Look first at a phenylalanine on a loop of our target, bacterial toluene monooxygenase. Both contact helices of a 93-residue minibinder reach this ring, and they also lie across the neighboring strands. Every structure here is computed, and every verdict on binding comes from a prediction, not a measurement.

The target: MALFPIYGRFVGDFVPHLVAVDTEDTMDEVAEKVAGHSVGRRVPAPEEPAGYDVFLDGRLVPPSTRLAELGLFPLQWLDVLFRG

The starting binder, our first working design: SIKGAFAYMVYARGEIQSEIADIMLDPGYSEDDYQEEFEKEKKVVEKFFRLVEAGGENEEEHAKEILRFTNLLLEAVKNRDAEAYIKIVEEFN

The predicted pose of the binder on its target:
């Protein structure tokens, strides 16, 4: 368990987010932390619960990937959007 | 500690992310204006992170600076003061 700062932006939201995540977080967990600032506010909540996709440098990161596996530089940008 | 101050800053900033944007938009700043200020703030955050990585003789002074930055941002949100946010970002840049 270690704090790892990232910048996350949910597609459709003009507000990027400085987010504290954990090196043991999966991409699903990271996405939830970013989405929580956008979905239901500047980004409409979906009628049904939806999963999220995380992109690093334009490439999809598998949802079960843990942050520590990516070798990210702190404060690196991740993009988050609804799956599908 | 400087690491603790930085962690506190990240958590506190995260809790007020949307509020700062809303505070700027309320008096008529554009989304582009906010994004410009956010980019300046990002440079401040990156500077603080580099101080955390470097460590050294001035860690206590740097920790106090990180905490001061954080507390000023929280105060600006409490007061819903867009101009304060802009001035804080400029002051610490």
């Amino acid at each position: 368990m270690a704090l790892f700062p990232i910048y996350g932006r949910f597609v459709g939201d003009f507000v990027p987010h400085l987010v504290a995540v954990d090196t043991e977080d999966t991409m699903d967990e990271v996405a939830e932390k970013v989405a929580g600032h956008s979905v239901g506010r500047r980004v409409p909540a979906p009628e049904e619960p939806a999963g999220y996709d995380v992109f690093l440098d334009g490439r999809l990161v598998p949802p079960s990937t843990r942050l520590a596996e990516l070798g990210l530089f702190p404060l690196q940008w991740l993009d988050v959007l609804f799956r599908g | 500690s400087i690491k603790g101050a930085f962690a506190y800053m990240v958590y506190a900033r995260g809790e007020i992310q949307s509020e700062i944007a809303d505070i700027m938009l309320d008096p008529g700043y554009s989304e582009d204006d906010y994004q410009e200020e956010f980019e300046k703030e990002k440079k401040v955050v990156e500077k603080f992170f580099r101080l955390v990585e470097a460590g050294g003789e001035n860690e206590e002074e740097h920790a106090k600076e990180i905490l001061r930055f954080t507390n000023l941002l929280l105060e600006a949100v409490k007061n819903r003061d867009a101009e304060a946010y802009i001035k804080i970002v400029e002051e610490f840049n």

## Trial 1

We begin on helix 1 with Gln17→Leu + Asp22→Trp. Gln17 touches target His17 and Leu18, hydrogen-bonding to the latter's backbone; Asp22 has no steady partner. The variant is predicted to bind worse. It cannot be placed reliably, perhaps because leucine's side chain cannot make that bond.

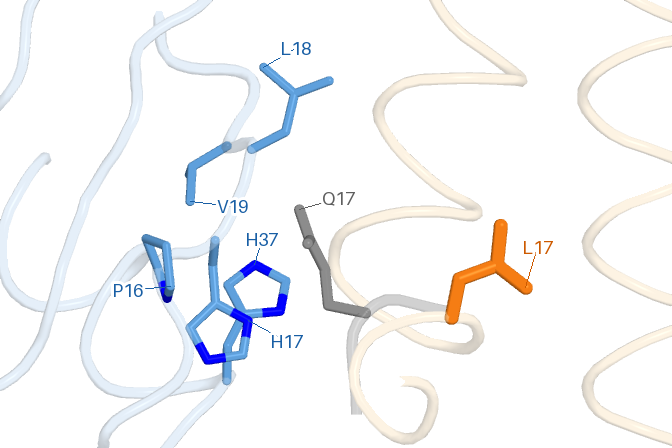
Gln17→Leu near target His17 and Leu18, with the old side chain gray, the new one orange and target residues blue. In every panel, a dashed line is a polar contact in that particular model; the text counts only contacts that most of the models share.

## Trial 2

Next comes Arg13→Ile + Lys42→Glu, replacing residues that rest on target Leu18 and Tyr7, respectively. Predicted affinity decreases. No dependable complex emerges; reversing the charge at binder position 42 may contribute, but we cannot separate the changes.

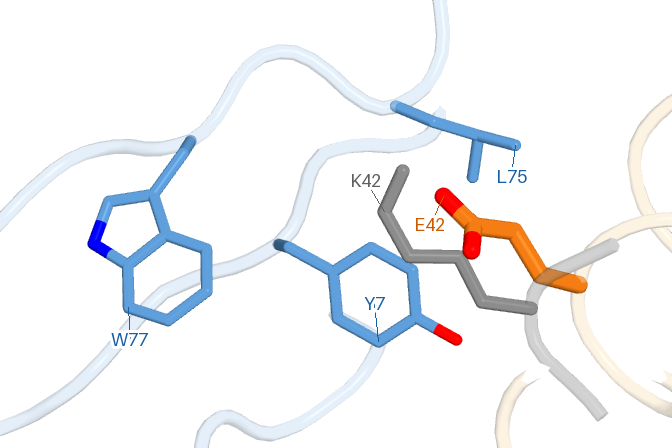
Lys42→Glu beside target Tyr7, Leu75 and Trp77.

## Trial 3

On helix 2, take Glu31→Tyr + Val45→Trp + Glu46→Trp. Glu31 meets our loop phenylalanine, target Phe14; the others meet target Leu75, with Val45 also reaching Leu18. The predicted effect is strongly negative. The binder's placement becomes uncertain, possibly because adjacent tryptophans crowd the interface.

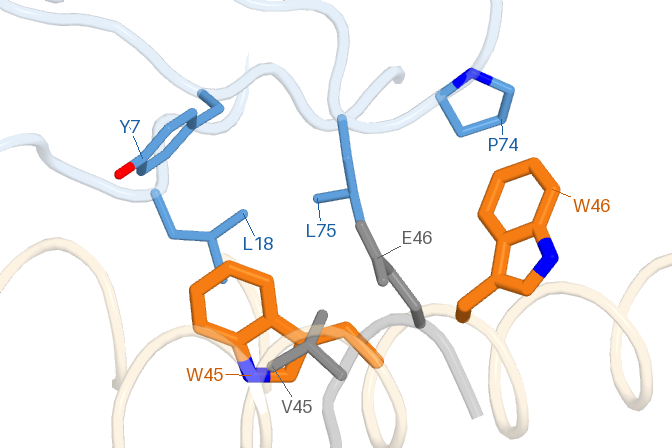
Val45→Trp + Glu46→Trp near target Leu18, Pro74 and Leu75.

## Trial 4

Now consider Phe38→Leu + Glu46→Phe. Phe38 lies against target Tyr7 and Pro16, and Glu46 against target Leu75. This is predicted to weaken binding. Without a trustworthy complex, we can only suspect that leucine fits that patch less well than phenylalanine.

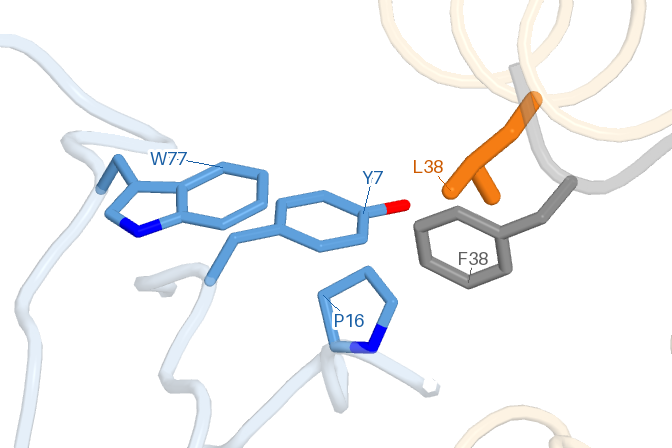
Phe38→Leu beside target Tyr7, Pro16 and Trp77.

## Trial 5

Phe6→Pro + Ser18→Gly + Phe38→Tyr spans both helices. Phe6 touches target Pro5, Ser18 touches target Arg41 and hydrogen-bonds to Arg42, and Phe38 covers target Tyr7 and Pro16. Predicted affinity decreases sharply. No clear arrangement results; proline and glycine both tend to destabilize helices, which may explain it.

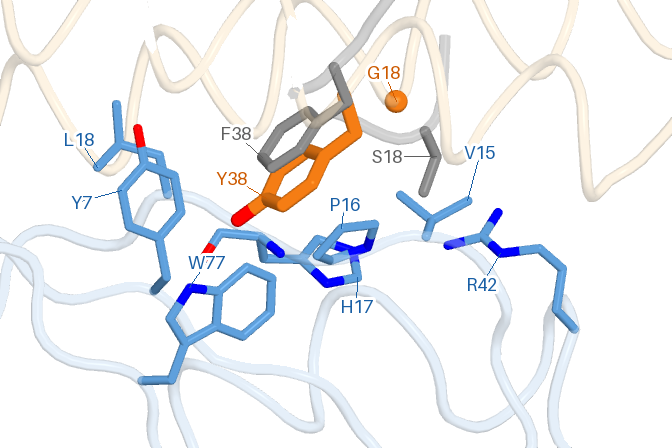
Ser18→Gly + Phe38→Tyr, overlaid on the earlier design's pose, near target Tyr7, Pro16 and Arg42.

## Trial 6

What about Val10→Thr + Gln17→Ile + Ser18→Lys? Val10 contacts target Leu18 and Ala20, Gln17 bonds to the target backbone, and Ser18 faces the target's arginine pair. The predicted effect is negative. The docking is uncertain, and repulsion between lysine and those arginines is one plausible cause.

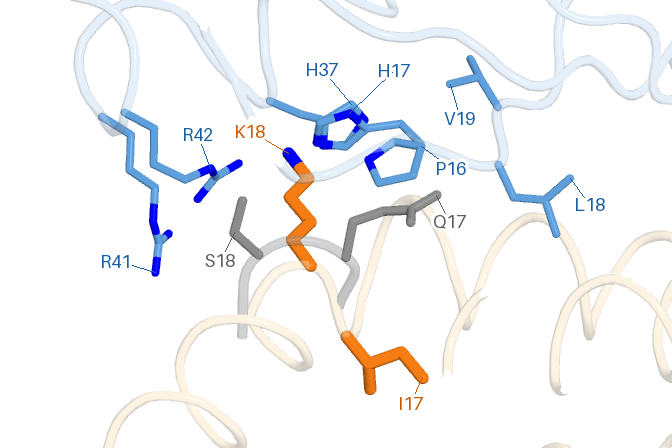
Gln17→Ile + Ser18→Lys, overlaid on the earlier design's pose, near target His17, Arg41 and Arg42.

## Trial 7

Val10→Ile + Gln17→Phe + Ala21→Ser alters two neighbors of target Leu18 and an alanine against target Phe14. This variant is predicted to bind worse. Again we get no reliable placement; extra bulk against the strand could be responsible.

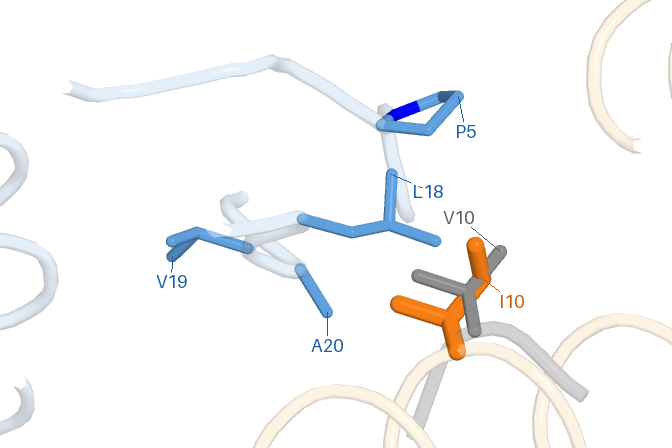
Val10→Ile among target Pro5, Leu18, Val19 and Ala20.

## Trial 8

With Phe6→Glu + Phe38→Trp, we replace one ring on target Pro5 and another on target Tyr7 and Pro16. Predicted affinity decreases. The complex is unresolved, though tryptophan may be too large here.

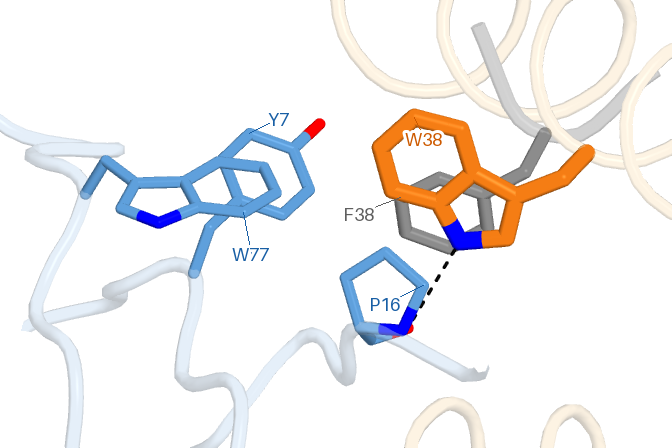
Phe38→Trp beside target Tyr7, Pro16 and Trp77.

## Trial 9

Here is Glu39→Gln + Lys42→Arg + Glu46→Leu. Glu39 lacks a steady contact, while Lys42 and Glu46 touch target Tyr7 and Leu75, respectively. Predicted binding is essentially unchanged, so the starting sequence remains our working design.

Both contacts survive, the new arginine hydrogen-bonds to the backbone of target Leu75, and Gln39 grazes target Trp77. Binder Phe6 leaves target Pro5, so gains and losses may cancel.

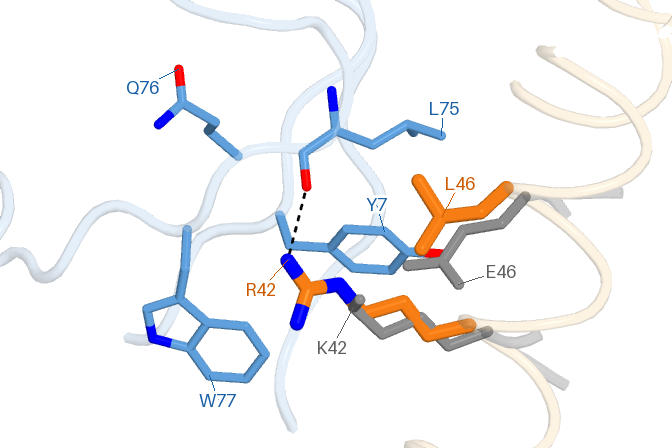
Lys42→Arg + Glu46→Leu near target Tyr7, Leu75 and Trp77.

## Trial 10

Turn to Gly14→Glu + Glu31→Lys. Binder Gly14, in helix 1, only brushes target Leu18 and His37; Glu31 rests on target Phe14. The pair is predicted to strengthen binding, and both changes enter the working design.

Glu14 reaches target Val19 and His37, hydrogen-bonding to that histidine and to the backbone of target Ala20. Lys31 keeps its predecessor's contact, while binder Phe6 and Gln17 stop packing against target Pro5 and Leu18. Filling the gap with a hydrogen-bonding side chain likely helps, although neither change is tested alone.

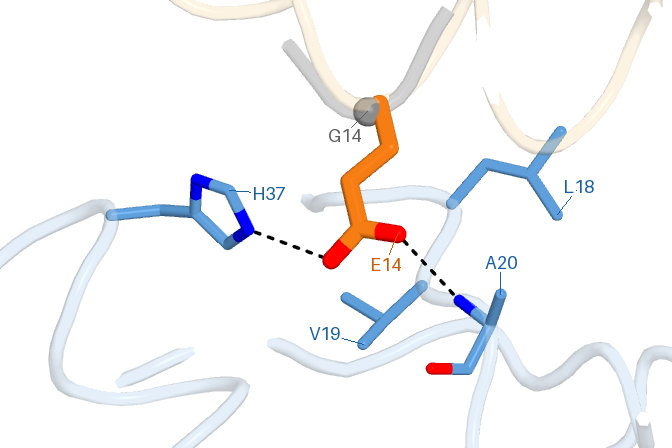
Gly14→Glu beside target Val19, Ala20 and His37.

## Trial 11

Asp22→Trp + Phe38→Met replaces an aspartate with no steady partner and the ring on target Tyr7 and Pro16. The result is predicted to bind far worse. Trp22 finds no lasting contact, Met38 merely skims target Tyr7, and contacts rearrange elsewhere. Every replacement of Phe38 has accompanied a loss, suggesting that its shape matters, though other changes always came along.

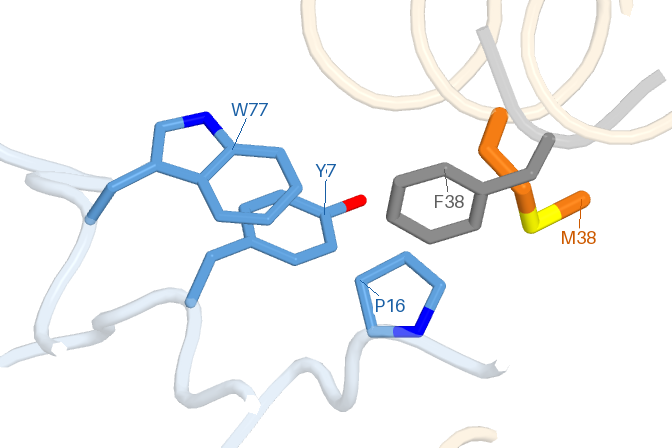
Phe38→Met beside target Tyr7, Pro16 and Trp77.

## Trial 12

Now Arg13→Ile + Ser18→Asp: Arg13 leans on target Leu18, and Ser18 hydrogen-bonds to target Arg42. Predicted affinity increases greatly, and we carry both forward.

Ile13 stays on target Leu18. Asp18 forms salt bridges with target Arg41 and Arg42, and touches and hydrogen-bonds to target His17. Binder Glu14 gains target Leu18, while binder Gln17 and Gln35 lose contacts. Charge pairing is the likeliest explanation, consistent with the earlier lysine result, but isoleucine may contribute.

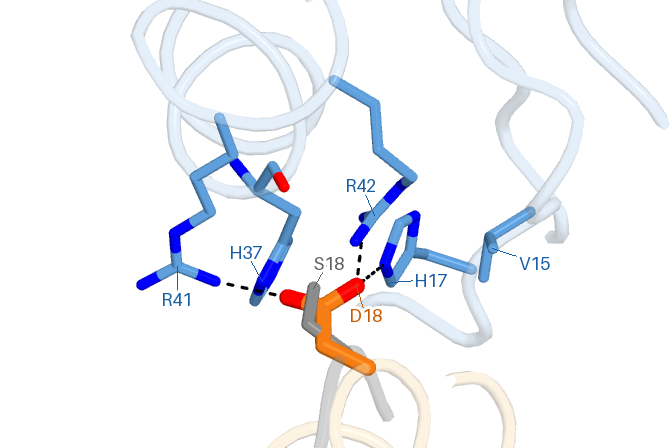
Ser18→Asp near target His17, Arg41 and Arg42.

## Trial 13

Consider Ile2→Leu + Lys42→Gln + Val45→Ile. Ile2 has no steady target contact, Lys42 now lies against target Tyr7 and Trp77, and Val45 meets target Leu75. The predicted effect is strongly negative.

Gln42 retains only target Tyr7, Ile45 keeps target Leu75, and Leu2 remains unengaged. Over on helix 1, Glu14 and Asp18 lose some packing, which suggests a subtly altered fit.

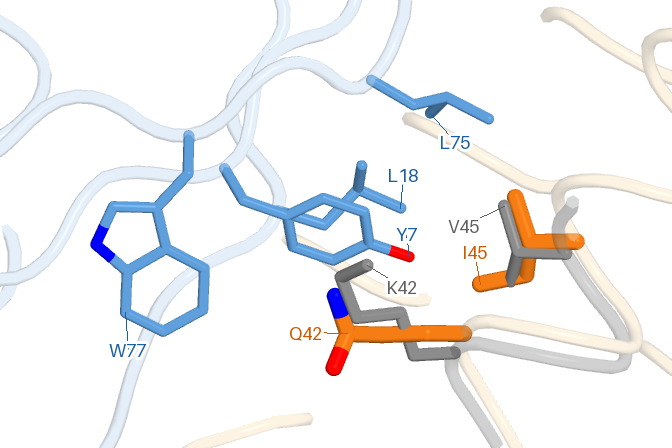
Lys42→Gln + Val45→Ile near target Tyr7, Leu75 and Trp77.

## Trial 14

Lys42→Gln + Val45→Ile revisits the same neighbors of target Tyr7, Trp77 and Leu75, leaving binder Ile2 alone. It is predicted to bind worse than the working design.

The local contacts persist and binder Gln17 regains its own, but binder Glu14, Asp18 and Ala21 lose packing, perhaps the real cost. The milder loss implicates Ile2→Leu in the previous trial, though that position has no direct contact to explain why.

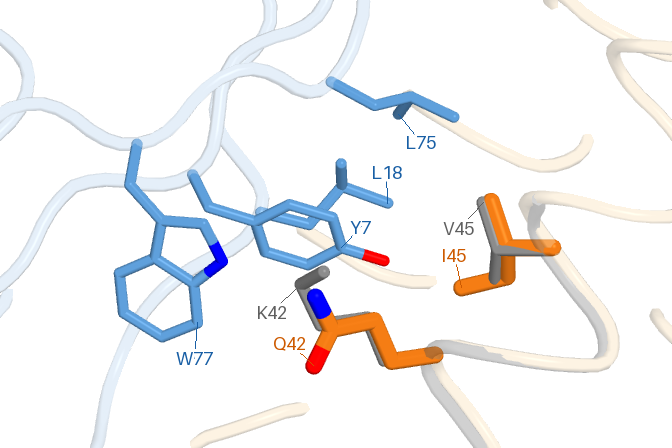
Lys42→Gln + Val45→Ile with target Tyr7, Leu18, Leu75 and Trp77.

## Trial 15

Lys31→Glu + Lys42→Arg + Phe49→Gln runs along helix 2. Lys31 contacts target Phe14, Lys42 target Tyr7 and Trp77, and Phe49 target Pro74 and Leu75. Together they are predicted to weaken binding greatly.

The binder shifts, and none of the new residues holds a steady contact. Because binder Glu31 and Arg42 were tolerated earlier, losing the Phe49 ring is the leading suspect.

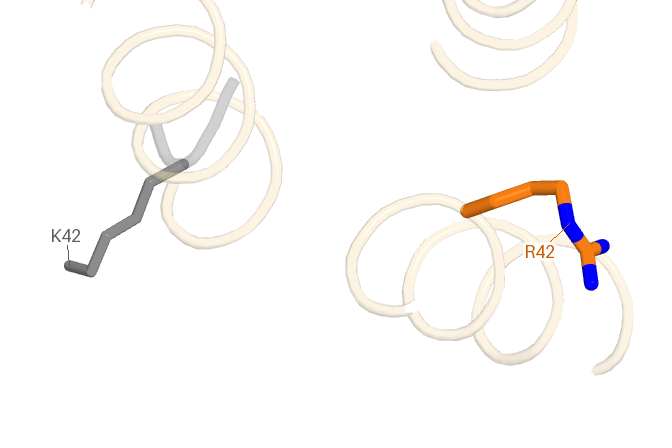
Lys42→Arg, with the old binder overlaid on the new pose and no target residue near enough to draw.

## Trial 16

Take Tyr11→Leu + Asp22→Tyr + Asn93→Gln. Tyr11 touches target Leu3 and Ala20; neither Asp22 nor the terminal Asn93 has a steady partner. The predicted effect is positive, and all three join the working design.

Tyr22 lies against target Arg42 and hydrogen-bonds to it, Leu11 keeps only target Leu3, and Gln93 stays unengaged. Binder Gln35 recovers its bond to the backbone of target Phe14, while binder Val10 and Asp18 lose some packing. Tyrosine plausibly helps by engaging the arginine where tryptophan did not, but its contribution is not isolated.

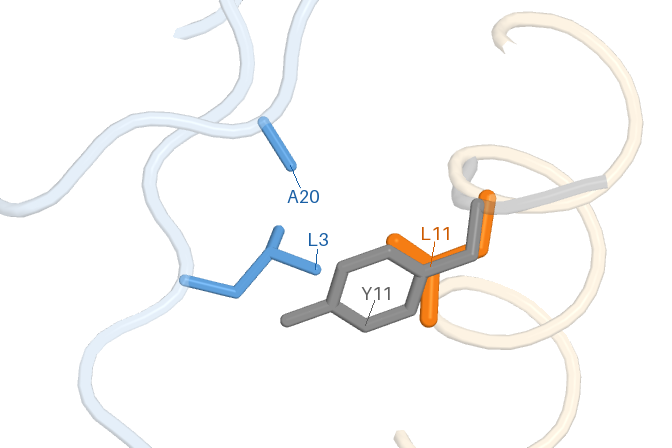
Tyr11→Leu beside target Leu3 and Ala20.

## What this target wants

The best design overall, predicted to bind far better than the start, is: SIKGAFAYMVLAIEEIQDEIAYIMLDPGYSKDDYQEEFEKEKKVVEKFFRLVEAGGENEEEHAKEILRFTNLLLEAVKNRDAEAYIKIVEEFQ

It carries Tyr11→Leu + Arg13→Ile + Gly14→Glu + Ser18→Asp + Asp22→Tyr + Glu31→Lys + Asn93→Gln.

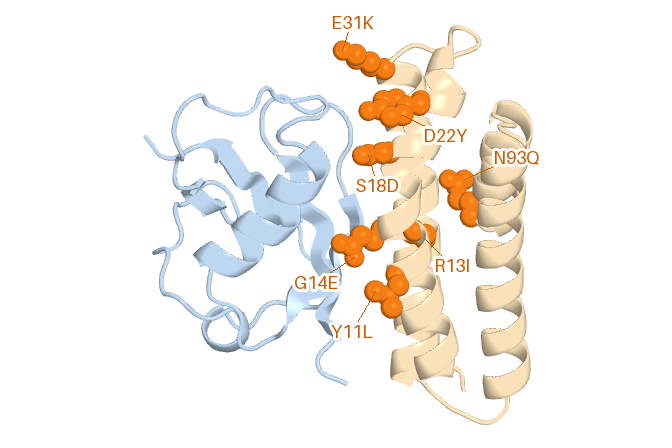
The final complex, with the target pale blue, the binder pale orange and side chains that differ from the start as orange spheres.

On helix 1, the predictions favor matched polar groups: Glu14 for target His37 and the Ala20 backbone, Asp18 for target Arg41 and Arg42, and Tyr22 alongside the latter. Aliphatic binder residues at 10, 11 and 13 cover target Leu3, Pro5 and Leu18, while binder Ala21, Leu25, Lys31 and Tyr34 surround target Phe14.

On helix 2, they favor keeping Phe38 against target Tyr7 and Pro16, a long basic side chain at 42 by target Tyr7, and compact Val45 and aromatic Phe49 at target Leu75.

Since the changes came in groups, the cautions are inferences too: avoid positive charge facing the arginines, new prolines or glycines within the helices, paired tryptophans at binder positions 45 and 46, and giving up either of those phenylalanines.